Designing an antibody against the KH domain of Mask

The target was the KH domain of Mask, an ankyrin repeat and KH domain-containing protein from Drosophila melanogaster. Its site comprised a short, glycine-rich loop, the helices on either side, and nearby strand and helix residues. The binder was an antibody Fv.

Target sequence: MTCKKVQVPVNAISRVIGRGGSNINAIRATTGAHIEVEKQGKNQSERCITIKGLTDATKQAHMLI

Starting antibody: VH: QVQLVQSGAEVKKPGASVKVSCRASGYTIKNSLISWVRQAPGQGLEWMGWITHYYEVTDYSQKLQGRVTMTTDTSTNTVYMELRTLQSDDTAVYYCAREPIATGPGSDPGGMEVWGQGTTVTVSS VL: DVVMTQSPLSLPVTLGQPASISCRSSQSLVRPLLPTSVNWFQQGPGQSPRRLIYKVSNRASGVPDRFSGSGSGTDFTLKISRVEAEDVGVYYCMQDTFTPYTFGGGTKVEIK

Predicted starting complex, target first:
């Protein structure tokens, strides 16, 4: 089991999440990884995404992000 | 019953701003994607962007980037669209449209399920 | 940006007869993880648009079964099997597969 934290620029986060969450849900389904999009912090230029699961699942999810 | 009720018609001068409200009933905006679409007189439909409160994410049409801001007020279940630096070619009917956010794998609710009644914005000297 | 080209621009029809509207995208709307998303709307005079079809072929709630959508890749079609008087108005396709989302130019359906 691994845990990865990925920082995504705020100008790119909409593509990662997709319309209504559609893209992030597709990544969850394809990889089996647990993916959490953390709340936007004050004065942050990046948004944090936490990926948990088996090593191959977290690797694949990270690449698809 | 899901409804989107928009604020009333606006007349503005060039250079001003307009802020249109879109109040939802029957569903919460917390779990909604709200799109804004405008239609100039006698013309087709133009996508302006969307806001998803749950993810705290907006996506604006590149044509309008820098002039448009969309915000939510969950206490009144209302979404706002503000368009700044108005010109005459911004004269249009402005619509909000809603869909629920995607809830699981393979779930995609499709765009713009329910529409507001429209808000006429006229920009003239 | 994806350009959606609708044809015909104007479609006079006889009540009870079929109607077909075409929408073509400037690039393929196939994507790796998600299905193609193309929607169809009807707008009556002085009214807000109403969604008829979503994700190419899914009929929206409350839409009569005389409406159907089909297509893939770059070619998409809305069909009305038997036109009724309430079907008049302007029909728009829209792709929301790729941002920015784009509408076709519209097809005016009228009874001749």
């Amino acid at each position: 089991m691994t845990c990865k934290k990925v920082q995504v620029p705020v100008n790119a986060i909409s593509r990662v999440i997709g319309r209504g969450g559609s893209n992030i849900n597709a990544i969850r389904a394809t990889t089996g990884a647990h993916i959490e999009v953390e709340k936007q912090g004050k004065n942050q230029s990046e948004r944090c995404i936490t990926i948990k699961g088996l090593t191959d699942a977290t690797k694949q999810a990270h690449m698809l992000i | 019953q899901v409804q989107l009720v928009q604020s009333g018609a606006e007349v503005k001068k060039p250079g001003a701003s307009v802020k249109v409200s879109c109040r939802a009933s029957g569903y919460t905006i917390k779990n909604s994607l709200i799109s804004w679409v405008r239609q100039a007189p006698g013309q087709g439909l133009e996508w302006m962007g969307w806001i998803t409160h749950y993810y705290e994410v907006t996506d604006y049409s590149q044509k309008l980037q820098g002039r448009v801001t969309m915000t939510t007020d969950t206490s009144t279940n209302t979404v706002y669209m503000e368009l700044r630096t108005l010109q005459s070619d911004d004269t249009a009917v402005y619509y909000c449209a809603r869909e629920p956010i995607a809830t699981g794998p393979g779930s995609d609710p499709g765009g713009m399920e329910v529409w507001g009644q429209g808000t006429t914005v006229t920009v003239s000297s | 940006d994806v350009v959606m080209t609708q044809s015909p621009l104007s479609l006079p029809v006889t009540l009870g007869q079929p109607a077909s509207i075409s929408c073509r995208s400037s690039q393929s709307l196939v994507r790796p993880l998600l299905p193609t998303s193309v929607n169809w709307f009807q707008q009556g005079p002085g009214q807000s648009p109403r969604r008829l079809i979503y994700k190419v072929s899914n009929r929206a709630s409350g839409v009569p079964d005389r409406f159907s959508g089909s297509g893939s890749g770059t070619d998409f079609t809305l069909k009305i099997s038997r036109v009724e008087a309430e079907d008049v108005g302007v029909y728009y396709c829209m792709q929301d597969t790729f941002t920015p989302y784009t509408f076709g130019g519209g097809t005016k359906v009228e009874i001749k």

Numbering ran sequentially along each chain, without an antibody scheme. Below, binder residues are marked heavy or light, and all others belong to the target, whose loop ran from Gly18 through Arg19 to Gly21. All structures and effects came from computer prediction, and none was measured. Each design was built on, and compared with, the best one so far, called the reference.

The first design changed light aspartate 96 to asparagine. The aspartate had rested against target Arg19 and formed a salt bridge with it. With this mutation, the target was predicted to find the antibody a far looser partner. No reliable binding geometry emerged. Losing the charge may have mattered in this starting background, but there were no new contacts from which to judge.

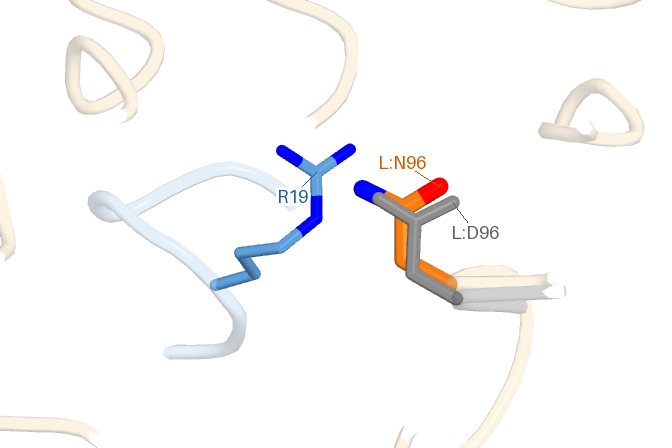
Light aspartate 96 to asparagine, overlaid on the earlier pose near Arg19, with the old side chain gray, the new one orange and the target's residues blue. Here and below, any dashes link polar atoms that lie close in one sampled model; the discussion ignores those that don't recur across predictions.

Next came heavy alanine 102 to valine, where the backbone had hydrogen bonded to Asn25 and to the backbone of Gly20. The antibody bearing valine was predicted to stick better than the reference, and took its place. Both bonds remained, and the larger side chain lay against Gly20, Ser22 and Asn25, probably covering surface that alanine could not reach.

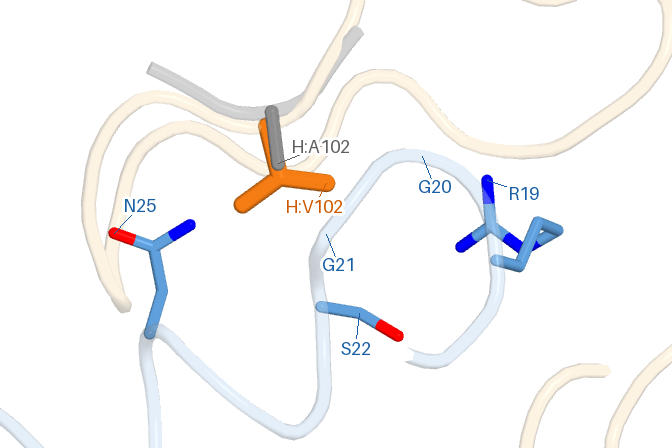
Heavy alanine 102 to valine, with target Arg19, Gly20, Gly21, Ser22 and Asn25.

Heavy isoleucine 101 to valine shortened a side chain that sat against Gly20. In the prediction this made a looser binder than the reference, and it was set aside. Valine only grazed Gly20, while heavy Tyr55 lost contact with Ile24 and heavy Val102 lost its packing against Asn25. In these surroundings, the extra carbon apparently helped seat the neighbouring residues too.

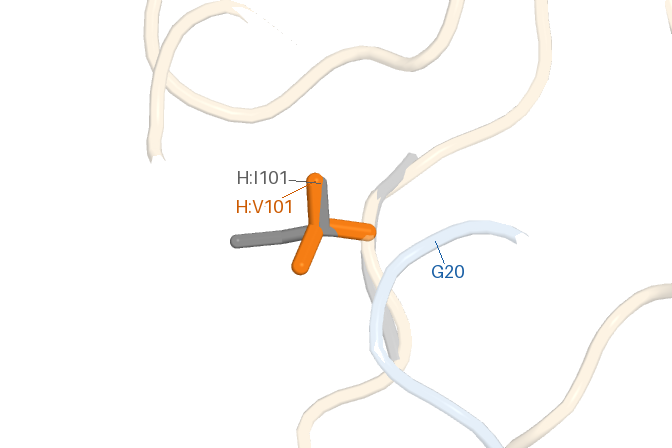
Heavy isoleucine 101 to valine, beside target Gly20.

The following design combined heavy aspartate 59 to arginine, light leucine 34 to serine and light aspartate 96 to valine. The old residues had, respectively, hydrogen bonded to Ser14, covered Ser22, Asn23 and Ala26, and paired with Arg19. Of the two antibodies, the better predicted binder was by far the reference. The variant could not be placed with confidence. Lost polar bonds and lost hydrophobic surface could both have contributed.

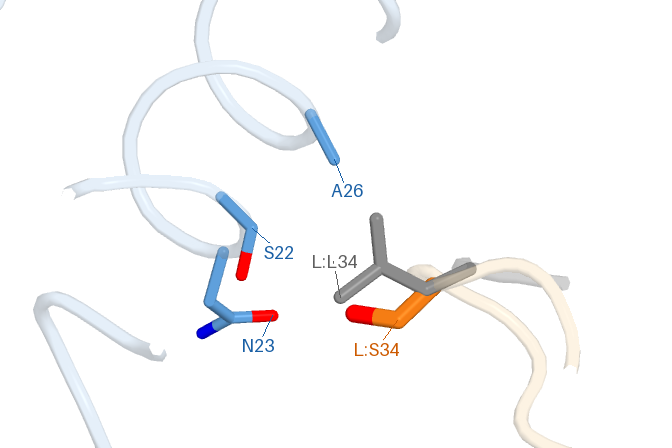
Light leucine 34 to serine, overlaid on the earlier pose, with target Ser22, Asn23 and Ala26.

Heavy threonine 52 to isoleucine was tried with heavy isoleucine 101 to valine and light tyrosine 101 to phenylalanine. The threonine had brushed Gly20, the isoleucine had packed against it, and the tyrosine had flanked Arg19. The computed verdict was a better binder, and all three mutations were kept.

Heavy Ile52 lightly touched Ile17, Gly18, Gly20 and Gly21, heavy Val101 met Gly20, and light Phe101 stayed against Arg19. Heavy Tyr55 traded contacts with Gly21 and Ile24 for a hydrogen bond to Arg28, while heavy Asp59 lost its bond to Ser14. Since the valine had hurt on its own, its companions presumably offset or removed that cost.

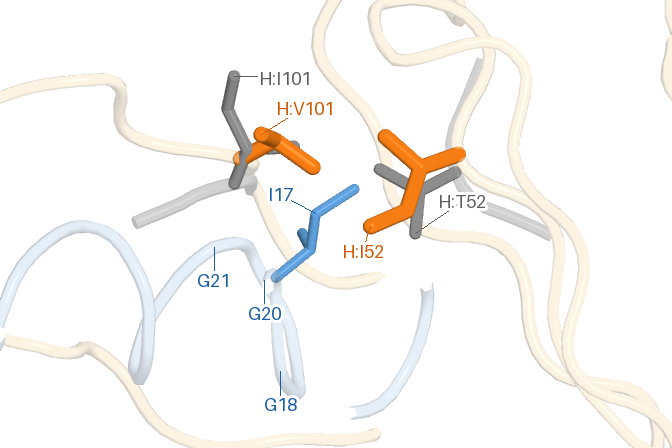
Heavy threonine 52 to isoleucine and heavy isoleucine 101 to valine, with target Ile17, Gly18, Gly20 and Gly21.

Another design changed heavy isoleucine 52 to leucine, heavy valine 57 to glutamine and heavy valine 101 to lysine. Heavy Val57 had covered Ile13, Ser14 and Ile17, and the other two had lain by Gly20. The target was expected to find this antibody a much looser partner, so the reference stood. The leucine packed against Gly20 and the glutamine hydrogen bonded to Ser14 and Arg47, but the lysine found no lasting contact. A positive charge near Arg19 may have been costly, though it was not tested alone.

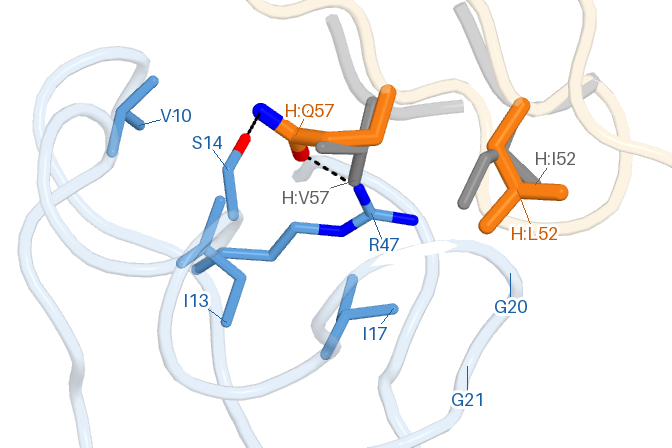
Heavy valine 57 to glutamine and heavy isoleucine 52 to leucine, with target residues including Ile13, Ser14, Ile17, Gly20 and Arg47.

Heavy glutamate 56 to aspartate, heavy glycine 104 to arginine and light leucine 33 to methionine came together. The heavy positions had made backbone hydrogen bonds to Arg47 and Asn25, respectively, and the leucine had touched Leu64. This antibody was modelled as sticking better, and became the reference.

Both bonds persisted, and the methionine reached Ala26 as well as Leu64. The backbone of heavy Thr103 bonded to Arg28, and heavy Pro105 settled against Arg28 and Ala29. Broader coverage of this helix plausibly helped, although no single mutation could be credited.

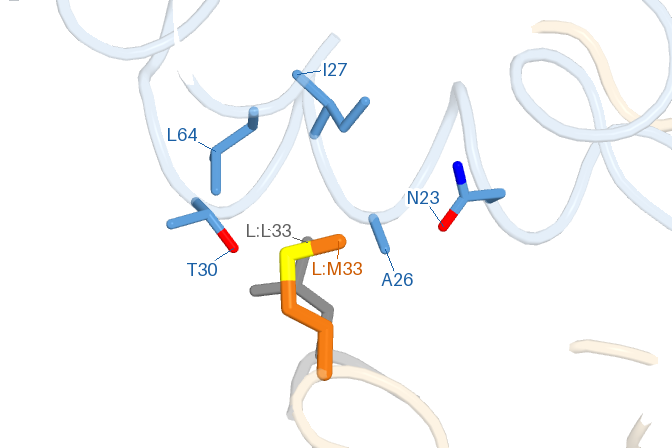
Light leucine 33 to methionine, with target Asn23, Ala26, Ile27, Thr30 and Leu64.

On the other chain, heavy leucine 33 to glutamine replaced a residue that leaned on Arg19. This made a tighter predicted binder and was carried forward. Glutamine hydrogen bonded to the Gly20 backbone, heavy Val102 gave up its own bond there, and heavy Ile52 closed in on Gly20. Glycine leaves its backbone accessible, which probably suited an amide side chain.

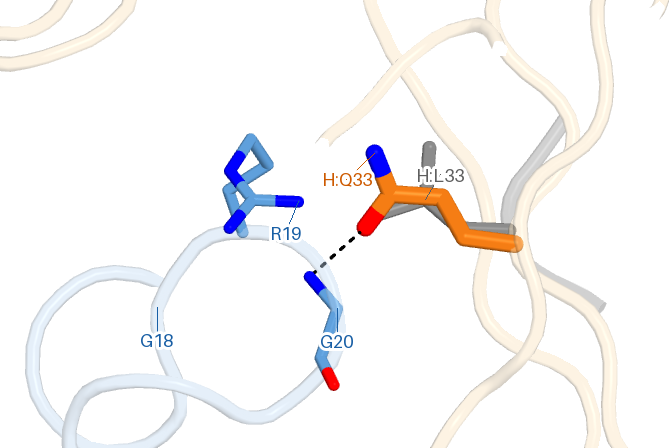
Heavy leucine 33 to glutamine, with target Gly18, Arg19 and Gly20.

The next design joined heavy aspartate 59 to glutamine with heavy glutamate 99 to tyrosine and light aspartate 96 to tyrosine. The first residue had touched Ser14, and the others had formed salt bridges with Arg19. Between variant and reference, the prediction heavily favored the reference. No trustworthy pose was found, perhaps because bulky rings both crowded the arginine and removed negative charge around it.

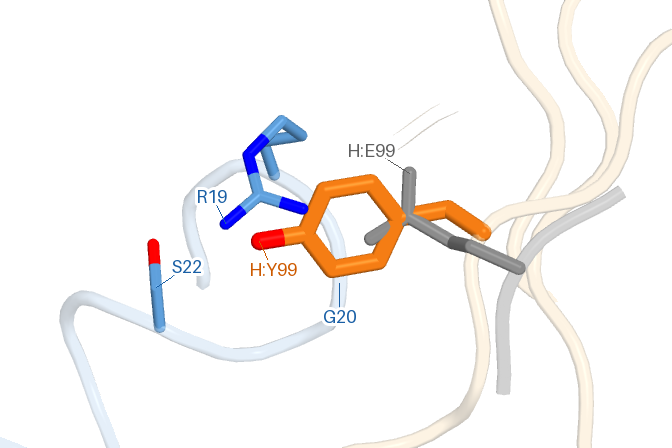
Heavy glutamate 99 to tyrosine, overlaid on the earlier pose, with target Arg19, Gly20 and Ser22.

Heavy tyrosine 55 to phenylalanine removed a hydroxyl. The tyrosine had lain against Ile17 and Val37, hydrogen bonded to Arg28, and held Arg47 through its backbone. The computed assessment was a worse binder, and tyrosine stayed. Phenylalanine preserved those contacts except the Arg28 bond, which suggested that the hydroxyl was useful.

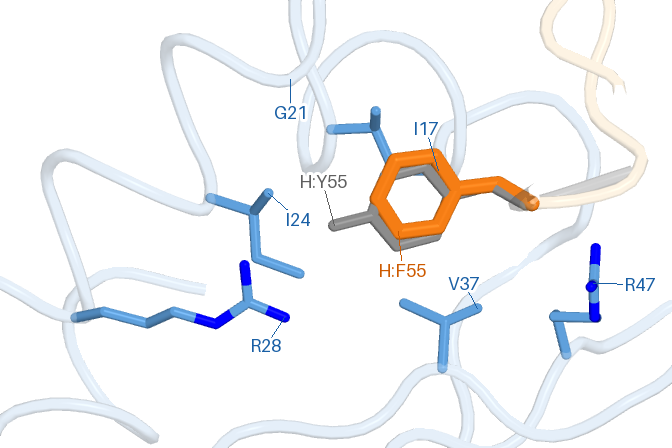
Heavy tyrosine 55 to phenylalanine, with target residues including Ile17, Arg28, Val37 and Arg47.

Heavy glycine 110 to phenylalanine added a ring where the binder had only skimmed Arg19. With it in place, the target was predicted to find the antibody a far looser partner than the reference. The ring packed against Arg19, and heavy Val102 regained contacts with Gly20 and Asn25, so the contacts did not explain the result. The binder's loop may have needed glycine's small size or backbone freedom.

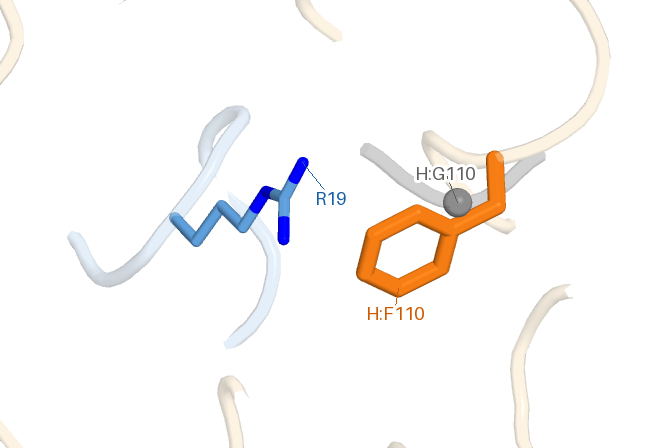
Heavy glycine 110 to phenylalanine, beside target Arg19.

Heavy glutamate 99 to glutamine neutralized a salt-bridge partner of Arg19. The antibody bearing it was expected to stick about as well as the reference, which was retained. Glutamine still lay against the arginine and now hydrogen bonded to it. A polar group of similar shape seemed sufficient with heavy Asp108 and light Asp96 still present.

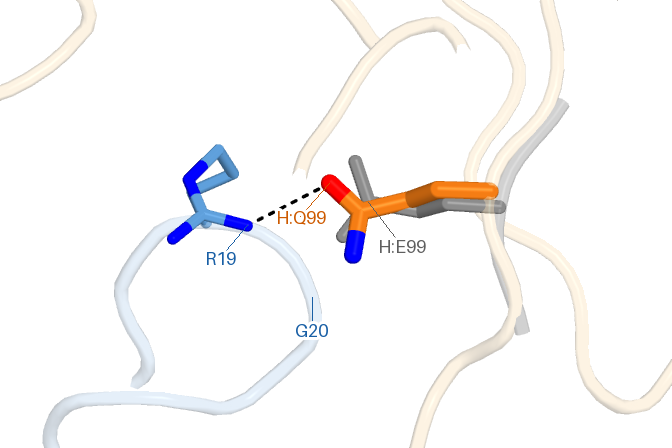
Heavy glutamate 99 to glutamine, with target Arg19 and Gly20.

Light phenylalanine 101 to proline replaced a ring that flanked Arg19. As modelled, it made a looser binder than the reference. Proline had no steady contact with the target. Despite some gains elsewhere, heavy Val102 lost its bond to Asn25 and heavy Pro105 left Arg28. Tyrosine and phenylalanine had both reached Arg19, and proline was probably too short.

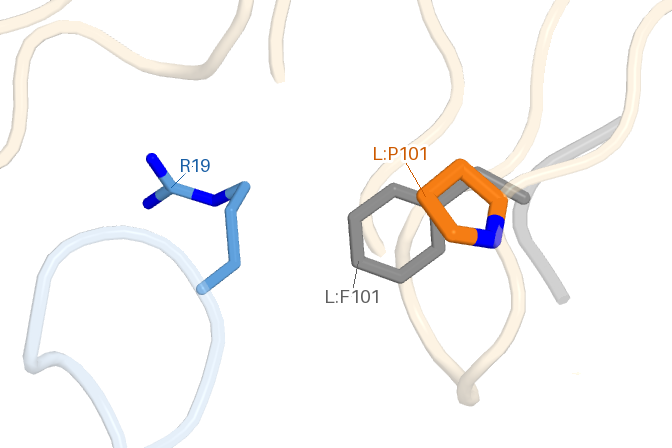
Light phenylalanine 101 to proline, beside target Arg19.

Heavy isoleucine 52 to serine was combined with heavy glycine 111 to aspartate and light leucine 34 to aspartate. The isoleucine had met Gly20, the glycine had grazed Arg19, and the leucine had spanned Ser22, Asn23 and Ala26. Of the two antibodies, the reference was much the better predicted binder.

Neither new heavy residue kept a steady contact, and light Asp34 touched only Asn23. Arg19 exchanged heavy Asp108 for heavy Glu113, and heavy Tyr55 lost its Arg28 bond. The polar replacements together appeared to have shifted the interface.

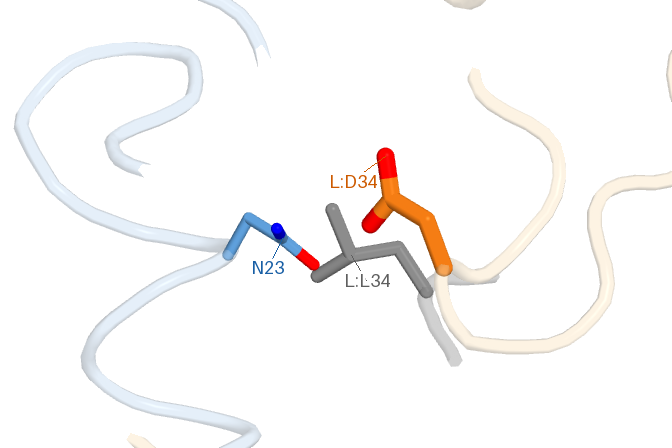
Light leucine 34 to aspartate near target Asn23, with the earlier binder overlaid on the new pose.

Then came heavy isoleucine 52 to threonine, heavy arginine 104 to asparagine and light methionine 33 to isoleucine. The old residues had, respectively, packed against Gly20, brushed Asn25, and covered Ala26, Ile27 and Leu64. The prediction was a far worse binder than the reference. Both heavy positions lost steady contact, light Ile33 missed Leu64, and the bonds from heavy Tyr55 to Arg28 and heavy Glu99 to Arg19 disappeared. Shorter side chains may jointly have loosened the fit, despite new contacts from heavy Gln33 and heavy Trp50.

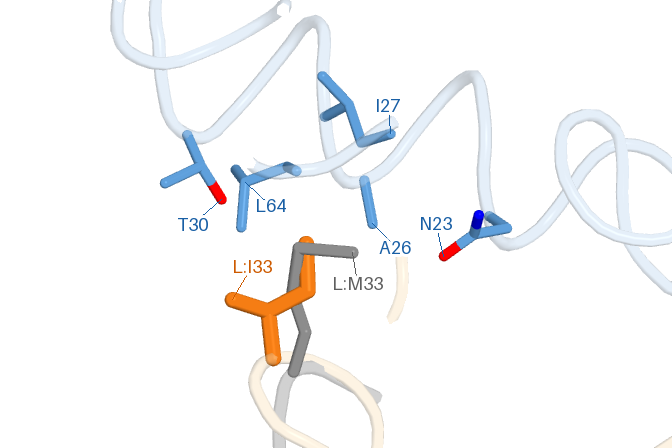
Light methionine 33 to isoleucine, with target Asn23, Ala26, Ile27, Thr30 and Leu64.

Light aspartate 96 to threonine revisited a residue that packed and formed a salt bridge with Arg19. The target was predicted to find this antibody an essentially unchanged partner, and the reference stayed. Threonine kept the packing without the salt bridge, and heavy Gln33 and heavy Trp50 joined in against Arg19. The charge thus seemed dispensable here. The contrast with asparagine could have reflected either side-chain shape or the mutations accumulated since.

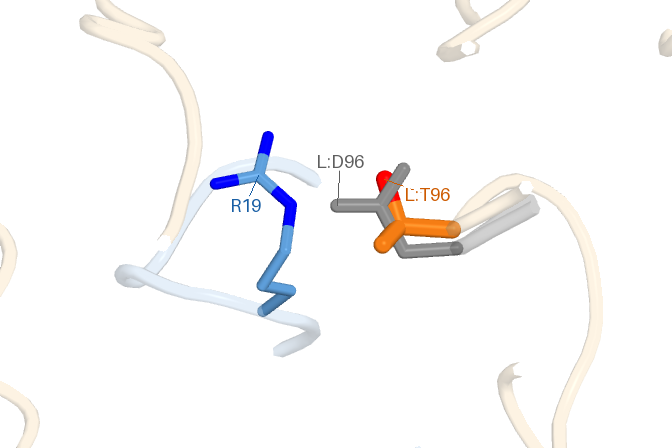
Light aspartate 96 to threonine, beside target Arg19.

The best design overall was the reference established by heavy leucine 33 to glutamine, and it was predicted to bind far better than the start. Its new residues were Gln33, Ile52, Asp56, Val101, Val102 and Arg104 in the heavy chain, and Met33 and Phe101 in the light chain.

Final antibody: VH: QVQLVQSGAEVKKPGASVKVSCRASGYTIKNSQISWVRQAPGQGLEWMGWIIHYYDVTDYSQKLQGRVTMTTDTSTNTVYMELRTLQSDDTAVYYCAREPVVTRPGSDPGGMEVWGQGTTVTVSS VL: DVVMTQSPLSLPVTLGQPASISCRSSQSLVRPMLPTSVNWFQQGPGQSPRRLIYKVSNRASGVPDRFSGSGSGTDFTLKISRVEAEDVGVYYCMQDTFTPFTFGGGTKVEIK

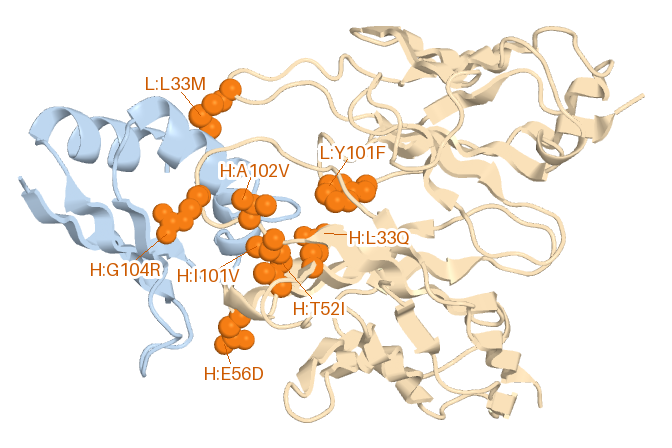
The whole final complex, with the target pale blue, the binder pale orange and side chains that differ from the start as orange spheres.

The predictions favored a binder that surrounded Arg19 with acidic side chains, at heavy 99, heavy 108 and light 96, and an aromatic ring at light 101. Glutamine at heavy 99 or threonine at light 96 was tolerated singly in the best design. Around Gly20, they favored a hydrogen-bonding glutamine at heavy 33 and branched hydrophobic residues at heavy 52, 101 and 102. Along the helices, the preferred designs had tyrosine at heavy 55 for Ile17 and Arg28, valine at heavy 57 by Ile13, and methionine and leucine at light 33 and 34 over Ala26.

The predictions argued against phenylalanine at heavy 55 or 110, proline at light 101 and, at least in the starting antibody, asparagine at light 96. They also disfavored combinations that replaced several interface acids at once or put charged residues in place of hydrophobic contacts.